# A minibinder against a Bacillaceae competence protein

The starting design is a 63-residue minibinder that lays its first strand alongside a strand of its target, a competence protein from Bacillaceae. Its first helix and a loop rest against neighbouring target loops. Every structure and binding outcome here is computed, not measured.

Target sequence: MGVVVNSPIYVITPQTKAILQKNSAYYRSRVLEIGRERSSIYRPEHILNHNCTINGATLSGRRAAVKHILKACSKLPIPVIPCKDVYMLPTASIKSRDCVWLSYYHVHYYEQRDNKTYVAFRDGSGLYVNASENAVDMQFKKASQVIAQMKRPTFQNVIG

Starting binder: MTKLERFRQNAGDIGDAVHDALLAAGFTNLDLTLNNLPRAVIAEIRAEKDGETYLIVVRIDQQ

The backbones of binder Leu32, Leu34 and Asn36 hydrogen-bond to those of target Ser39, Glu37 and Gly35, respectively. Binder His19, Leu23, Leu30 and Leu32 gather around target Tyr26 and Tyr27, while binder Asp16 forms a salt bridge with target Lys22.

Each round makes one swap in the reference, the best design so far.

## The helix tip and the pairing strand

Binder Glu5, early in the first helix, only grazes target Tyr118 and Tyr128. Does Glu5 to Asp leave the target more firmly bound in the prediction?

No, the predicted hold is about as firm, and the reference stays. The shorter Asp has no steady target contact, which suggests that those glancing touches contribute little.

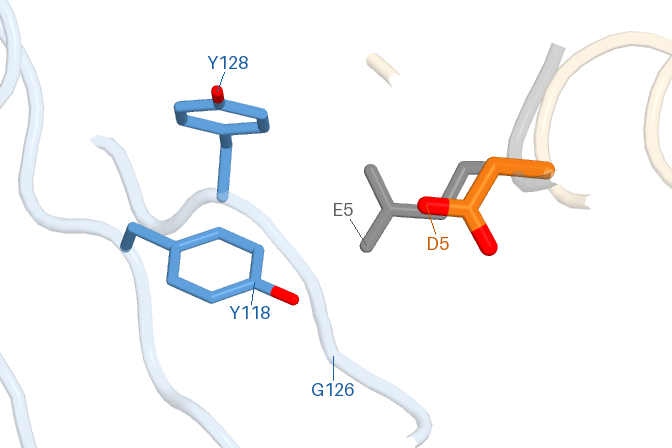
Binder Glu5 to Asp, with the old side chain gray, the new one orange, and target Tyr118, Gly126 and Tyr128 blue. Each close-up shows one of several predicted models, with close polar atoms joined by dashes; the discussion ignores those that don't recur across predictions.

Binder Leu34 lies against target Glu37, its backbone partner. How does Leu34 to Arg affect predicted recognition of the target?

Predicted recognition suffers, so Leu stays. Arg could in principle pair with the glutamate, but the model cannot place this binder reliably, leaving no contacts to explain the loss.

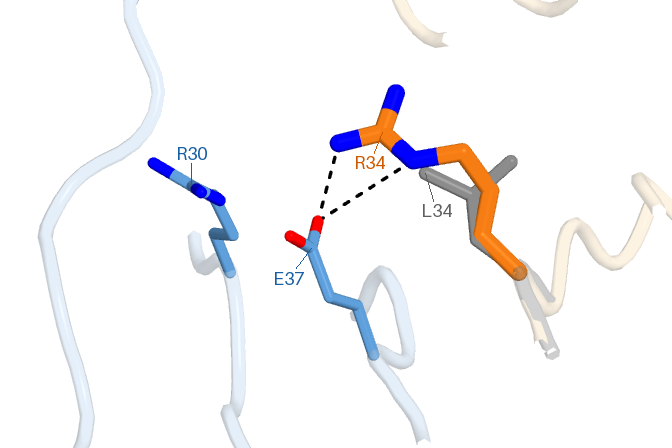
Binder Leu34 to Arg, with target Arg30 and Glu37.

Which way does predicted affinity move with binder Leu34 to Val, at the same spot against target Glu37?

Downward in the prediction, and Leu again stays. The binding arrangement is uncertain here too. Since both a long, charged residue and a shorter, nonpolar one fall short, the position may need leucine's combination of reach and nonpolar surface.

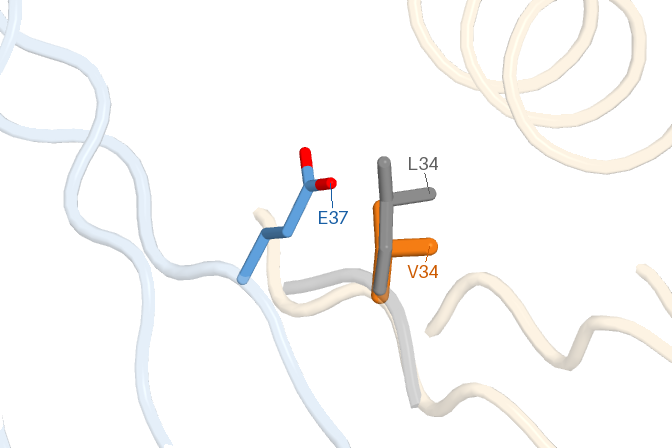
Binder Leu34 to Val, with target Glu37.

Binder Asp31, in the same strand, brushes target Tyr27 and Ser39. After Asp31 to Tyr, how well is the design expected to bind?

Far less well, by the prediction, and the swap is dropped. No dependable arrangement emerges, so the cause is unclear. The ring may crowd the strand pairing, or the lost charge may matter more than Asp's light contacts suggest.

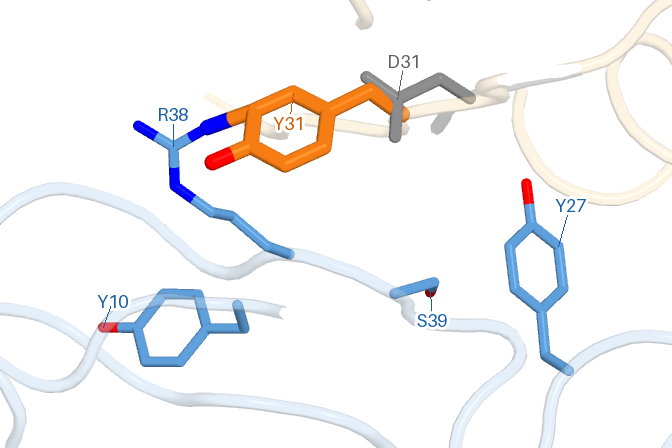
Binder Asp31 to Tyr, with target Tyr10, Tyr27, Arg38 and Ser39.

Further along the strand, binder Asn36 rests on target Gly35 and bonds to it backbone to backbone. Is there any predicted benefit from Asn36 to Phe?

Yes, a large predicted benefit, and this design becomes the reference. Phe keeps both interactions and also lies against target Arg36 and Glu37. Even charged residues have nonpolar carbon stretches, and a broad ring plausibly covers this surface better than a small polar amide does.

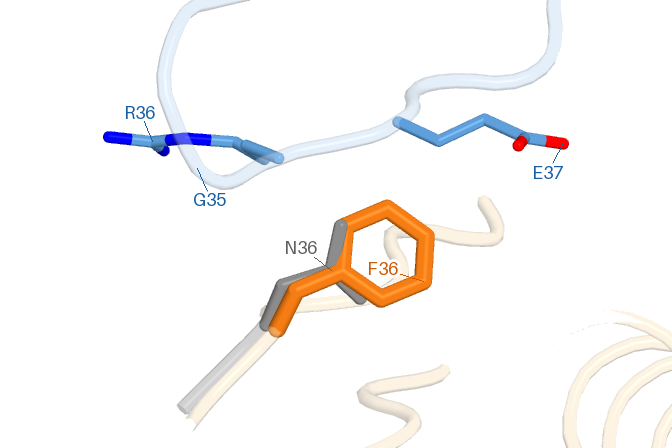
Binder Asn36 to Phe, with target Gly35, Arg36 and Glu37.

## The loop and the start of the helix

In the binder's loop, Leu30 nestles against target Tyr26 and makes a backbone hydrogen bond to it. Does Leu30 to Tyr give a firmer modelled hold?

No, the modelled hold is weaker, and Leu remains. Tyr keeps those contacts, and binder Leu32 gains packing against target Ser39. However, binder Leu23 leaves target Tyr26, binder Thr33 leaves target Arg36, and Leu32 loses its backbone hydrogen bond to target Tyr27. The larger ring seems to fit at its neighbours' expense.

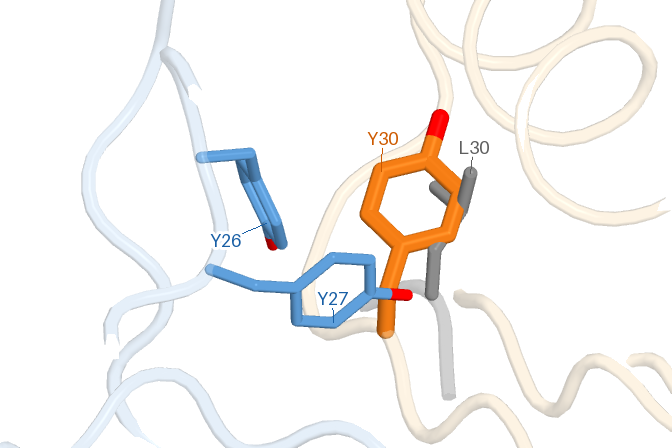
Binder Leu30 to Tyr, with target Tyr26 and Tyr27.

Binder Leu4, near the start of the helix, has no lasting contact with the target. What does Leu4 to Arg do to predicted recognition?

Predicted recognition looks essentially the same, and the reference is unchanged. Arg finds no steady partner either, probably because the position lies too far from the target.

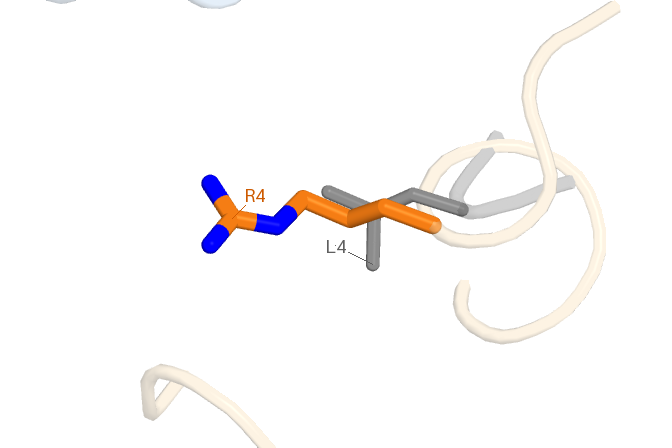
Binder Leu4 to Arg, with no target residue close enough to be drawn.

## Along the paired strands

Binder Phe36 covers target Gly35, Arg36 and Glu37. In which direction does Phe36 to Thr move the computed affinity?

Computed affinity falls steeply, so Phe stays. Thr retains the backbone bond to target Gly35 but none of the packing. Although Thr generally suits strands, it appears too small to cover this patch.

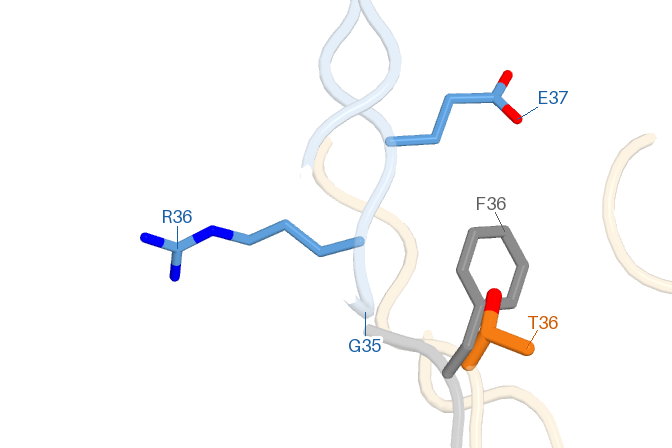
Binder Phe36 to Thr, with target Gly35, Arg36 and Glu37.

Binder Leu32 pairs with target Ser39, leans on target Tyr27 and makes a backbone hydrogen bond to that tyrosine. After Leu32 to His, how well is the design predicted to bind?

It is expected to bind less well, and Leu is kept. His preserves the pairing and the packing but loses the hydrogen bond to target Tyr27. The flat, more polar ring may shift how the tyrosine sits against the binder's backbone.

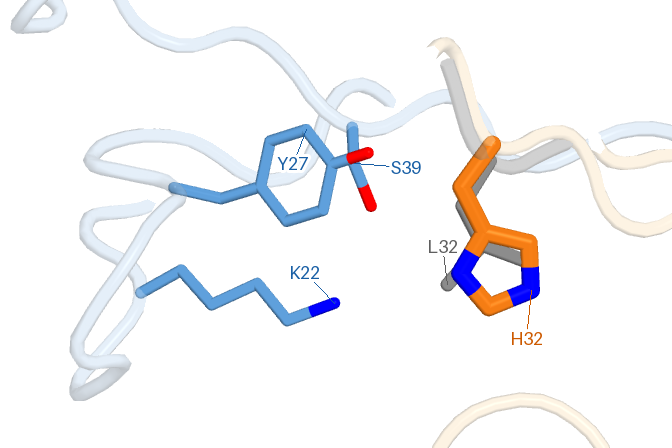
Binder Leu32 to His, with target Lys22, Tyr27 and Ser39.

Does the model show any benefit from binder Phe36 to Met, which replaces the ring lying over target Gly35, Arg36 and Glu37 with a flexible chain?

Neither benefit nor harm is predicted, and Phe remains. Met keeps the backbone bond but packs only against target Gly35, while binder Glu5 gains a hydrogen bond to target Tyr118. Asn had the same local contacts as Met, so those alone do not explain the result. A large nonpolar side chain may be what counts, aromatic or not.

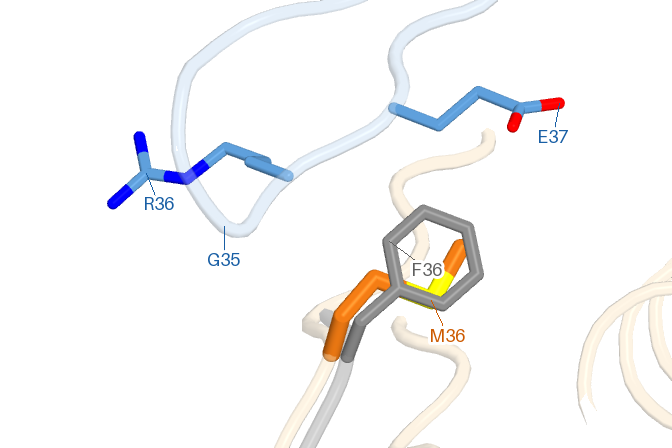
Binder Phe36 to Met, with target Gly35, Arg36 and Glu37.

## The target's N-terminal segment and strand edge

Glu48, on the binder's second strand, just reaches target Val3. Is the target predicted to be held more firmly after Glu48 to Gln?

No, about as firmly in the model, so the swap is not carried forward. Gln skims target Val3, Val4 and Val5, contacts that seem too faint to matter.

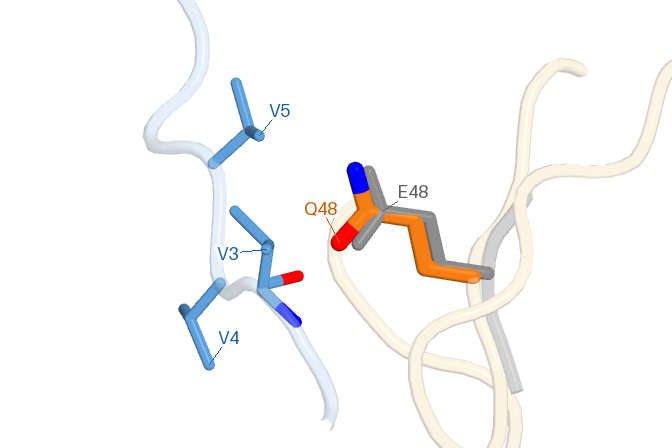
Binder Glu48 to Gln, with target Val3, Val4 and Val5.

Binder Thr33 sits against target Arg36, in the middle of the pairing strand. What is the effect of Thr33 to Tyr on modelled recognition?

Modelled recognition suffers badly, and Thr stays. The complex is too uncertain for its contacts to be read. One possibility is that a bulky ring obstructs the close approach that backbone pairing requires.

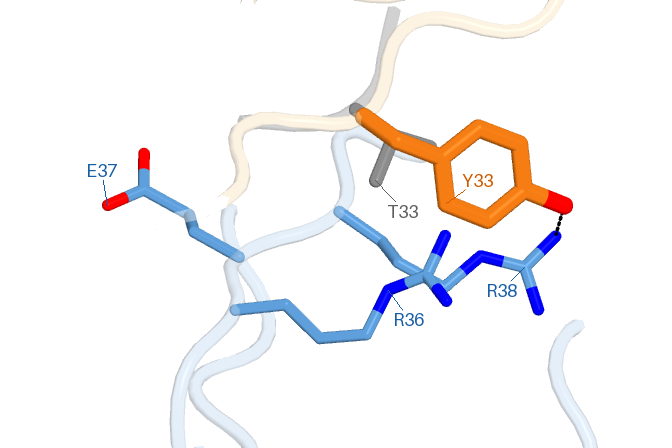
Binder Thr33 to Tyr, with target Arg36, Glu37 and Arg38.

In the current reference, binder loop residue Asn29 only brushes target Val3, Val4, Val5, Asn6 and Tyr26. Where does predicted affinity go with Asn29 to Arg?

Predicted affinity stays roughly put, as does the reference. Arg settles against target Val5, but this contact apparently adds little.

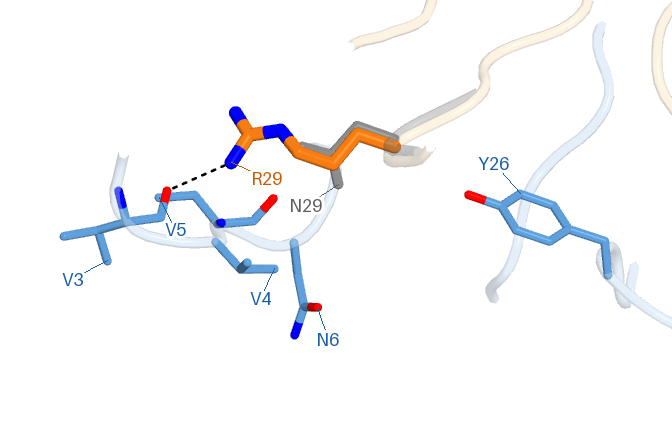
Binder Asn29 to Arg, with target Val3, Val4, Val5, Asn6 and Tyr26.

Is any benefit predicted from binder Phe36 to Ala, which trims the side chain over target Gly35, Arg36 and Glu37 to a methyl group?

None. It is a large predicted liability, and Phe is retained. As with Thr, only the backbone bond to target Gly35 survives, supporting the inference that this position needs nonpolar bulk as well as pairing.

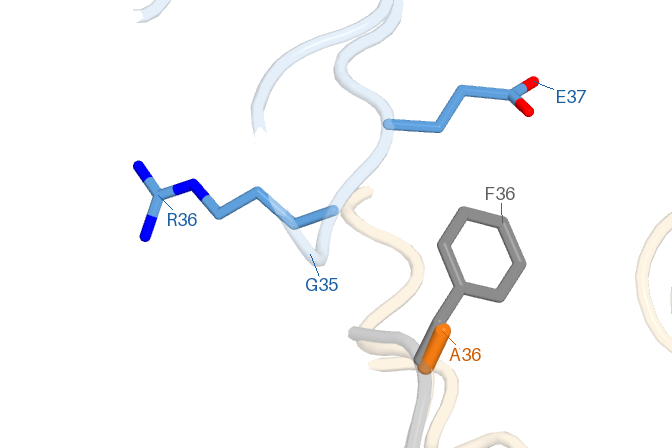
Binder Phe36 to Ala, with target Gly35, Arg36 and Glu37.

## The helix beside the target's tyrosines

Binder Gly15 lies within the first helix and makes no stable target contact. After Gly15 to Ala, how well is the design expected to bind?

Better than before, by the prediction, and it becomes the reference. Ala has no steady target contact either. Elsewhere, binder Asn29 and Leu30 gain backbone hydrogen bonds to target Tyr26 and Tyr27, respectively, and binder Asn35 comes to rest on target Arg36. Ala favors helices more than Gly does, so it may help indirectly by steadying the fold.

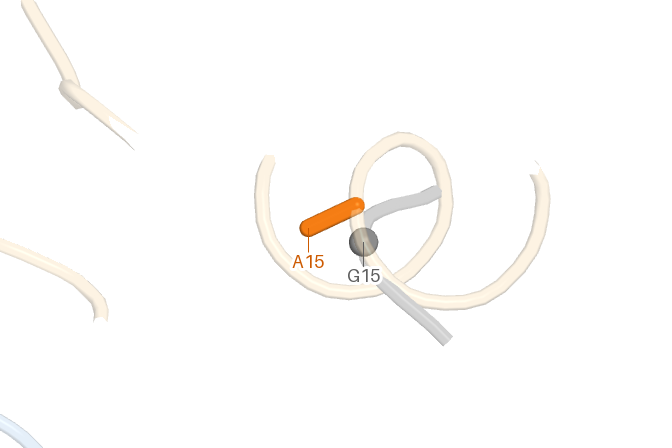
Binder Gly15 to Ala, with no target residue near enough to be drawn.

Binder His19 lies against target Tyr26 and Tyr27 and hydrogen-bonds to the latter. How does His19 to Asn affect predicted recognition?

Predicted recognition improves greatly, making this the reference. Asn keeps the hydrogen bond and packing with target Tyr27 but no longer rests on Tyr26. The contacts just gained by binder Leu30 and Asn35 also disappear, so the contacts do not explain the gain. Perhaps the smaller amide makes its hydrogen bond with less crowding.

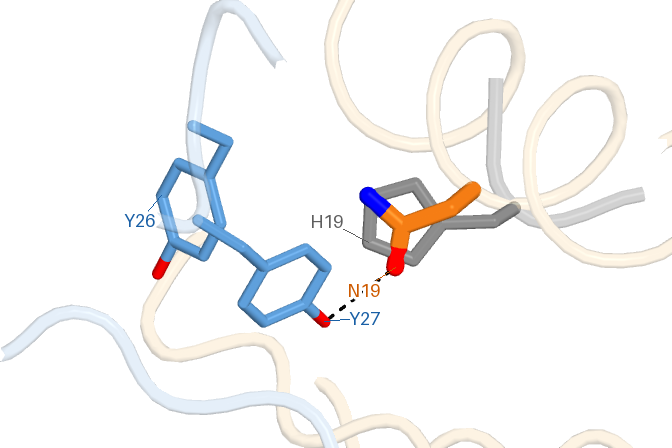
Binder His19 to Asn, with target Tyr26 and Tyr27.

## The whole interface

The best design carries Asn36 to Phe, Gly15 to Ala and His19 to Asn. It is predicted to bind far better than the start, and its interface is modelled with confidence.

Final binder: MTKLERFRQNAGDIADAVNDALLAAGFTNLDLTLNFLPRAVIAEIRAEKDGETYLIVVRIDQQ

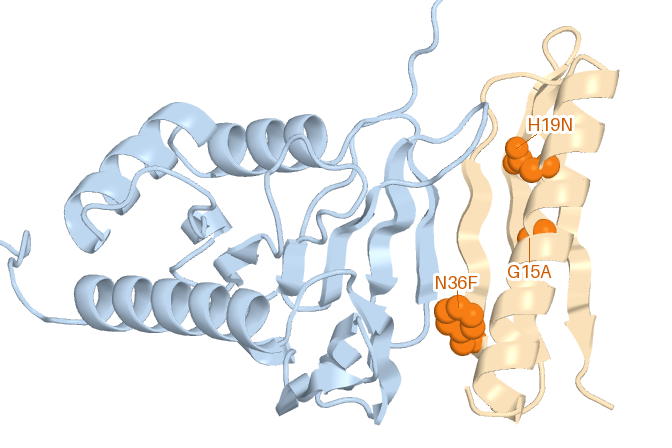
The final complex, with the target pale blue, the binder pale orange and the side chains that differ from the start as orange spheres.

The predictions favor a binder strand whose positions 32, 34 and 36 pair with target Ser39, Glu37 and Gly35. They prefer Leu at binder positions 32 and 34, compact Thr at 33, and a large nonpolar side chain, Phe or Met, at 36. Beside the strand, the best model sets binder Leu23 and Leu30 against target Tyr26, a small hydrogen-bonding Asn19 against target Tyr27, and acidic Asp16 opposite target Lys22, though binder positions 16 and 23 are untested. Ala is favored over Gly at binder position 15.

The swaps tried at binder positions 4, 5, 29 and 48 make little predicted difference. In the binder, the predictions argue against Tyr at 30, 31 or 33, His at 32, Arg or Val at 34, and small side chains such as Ala, Thr or Asn at 36.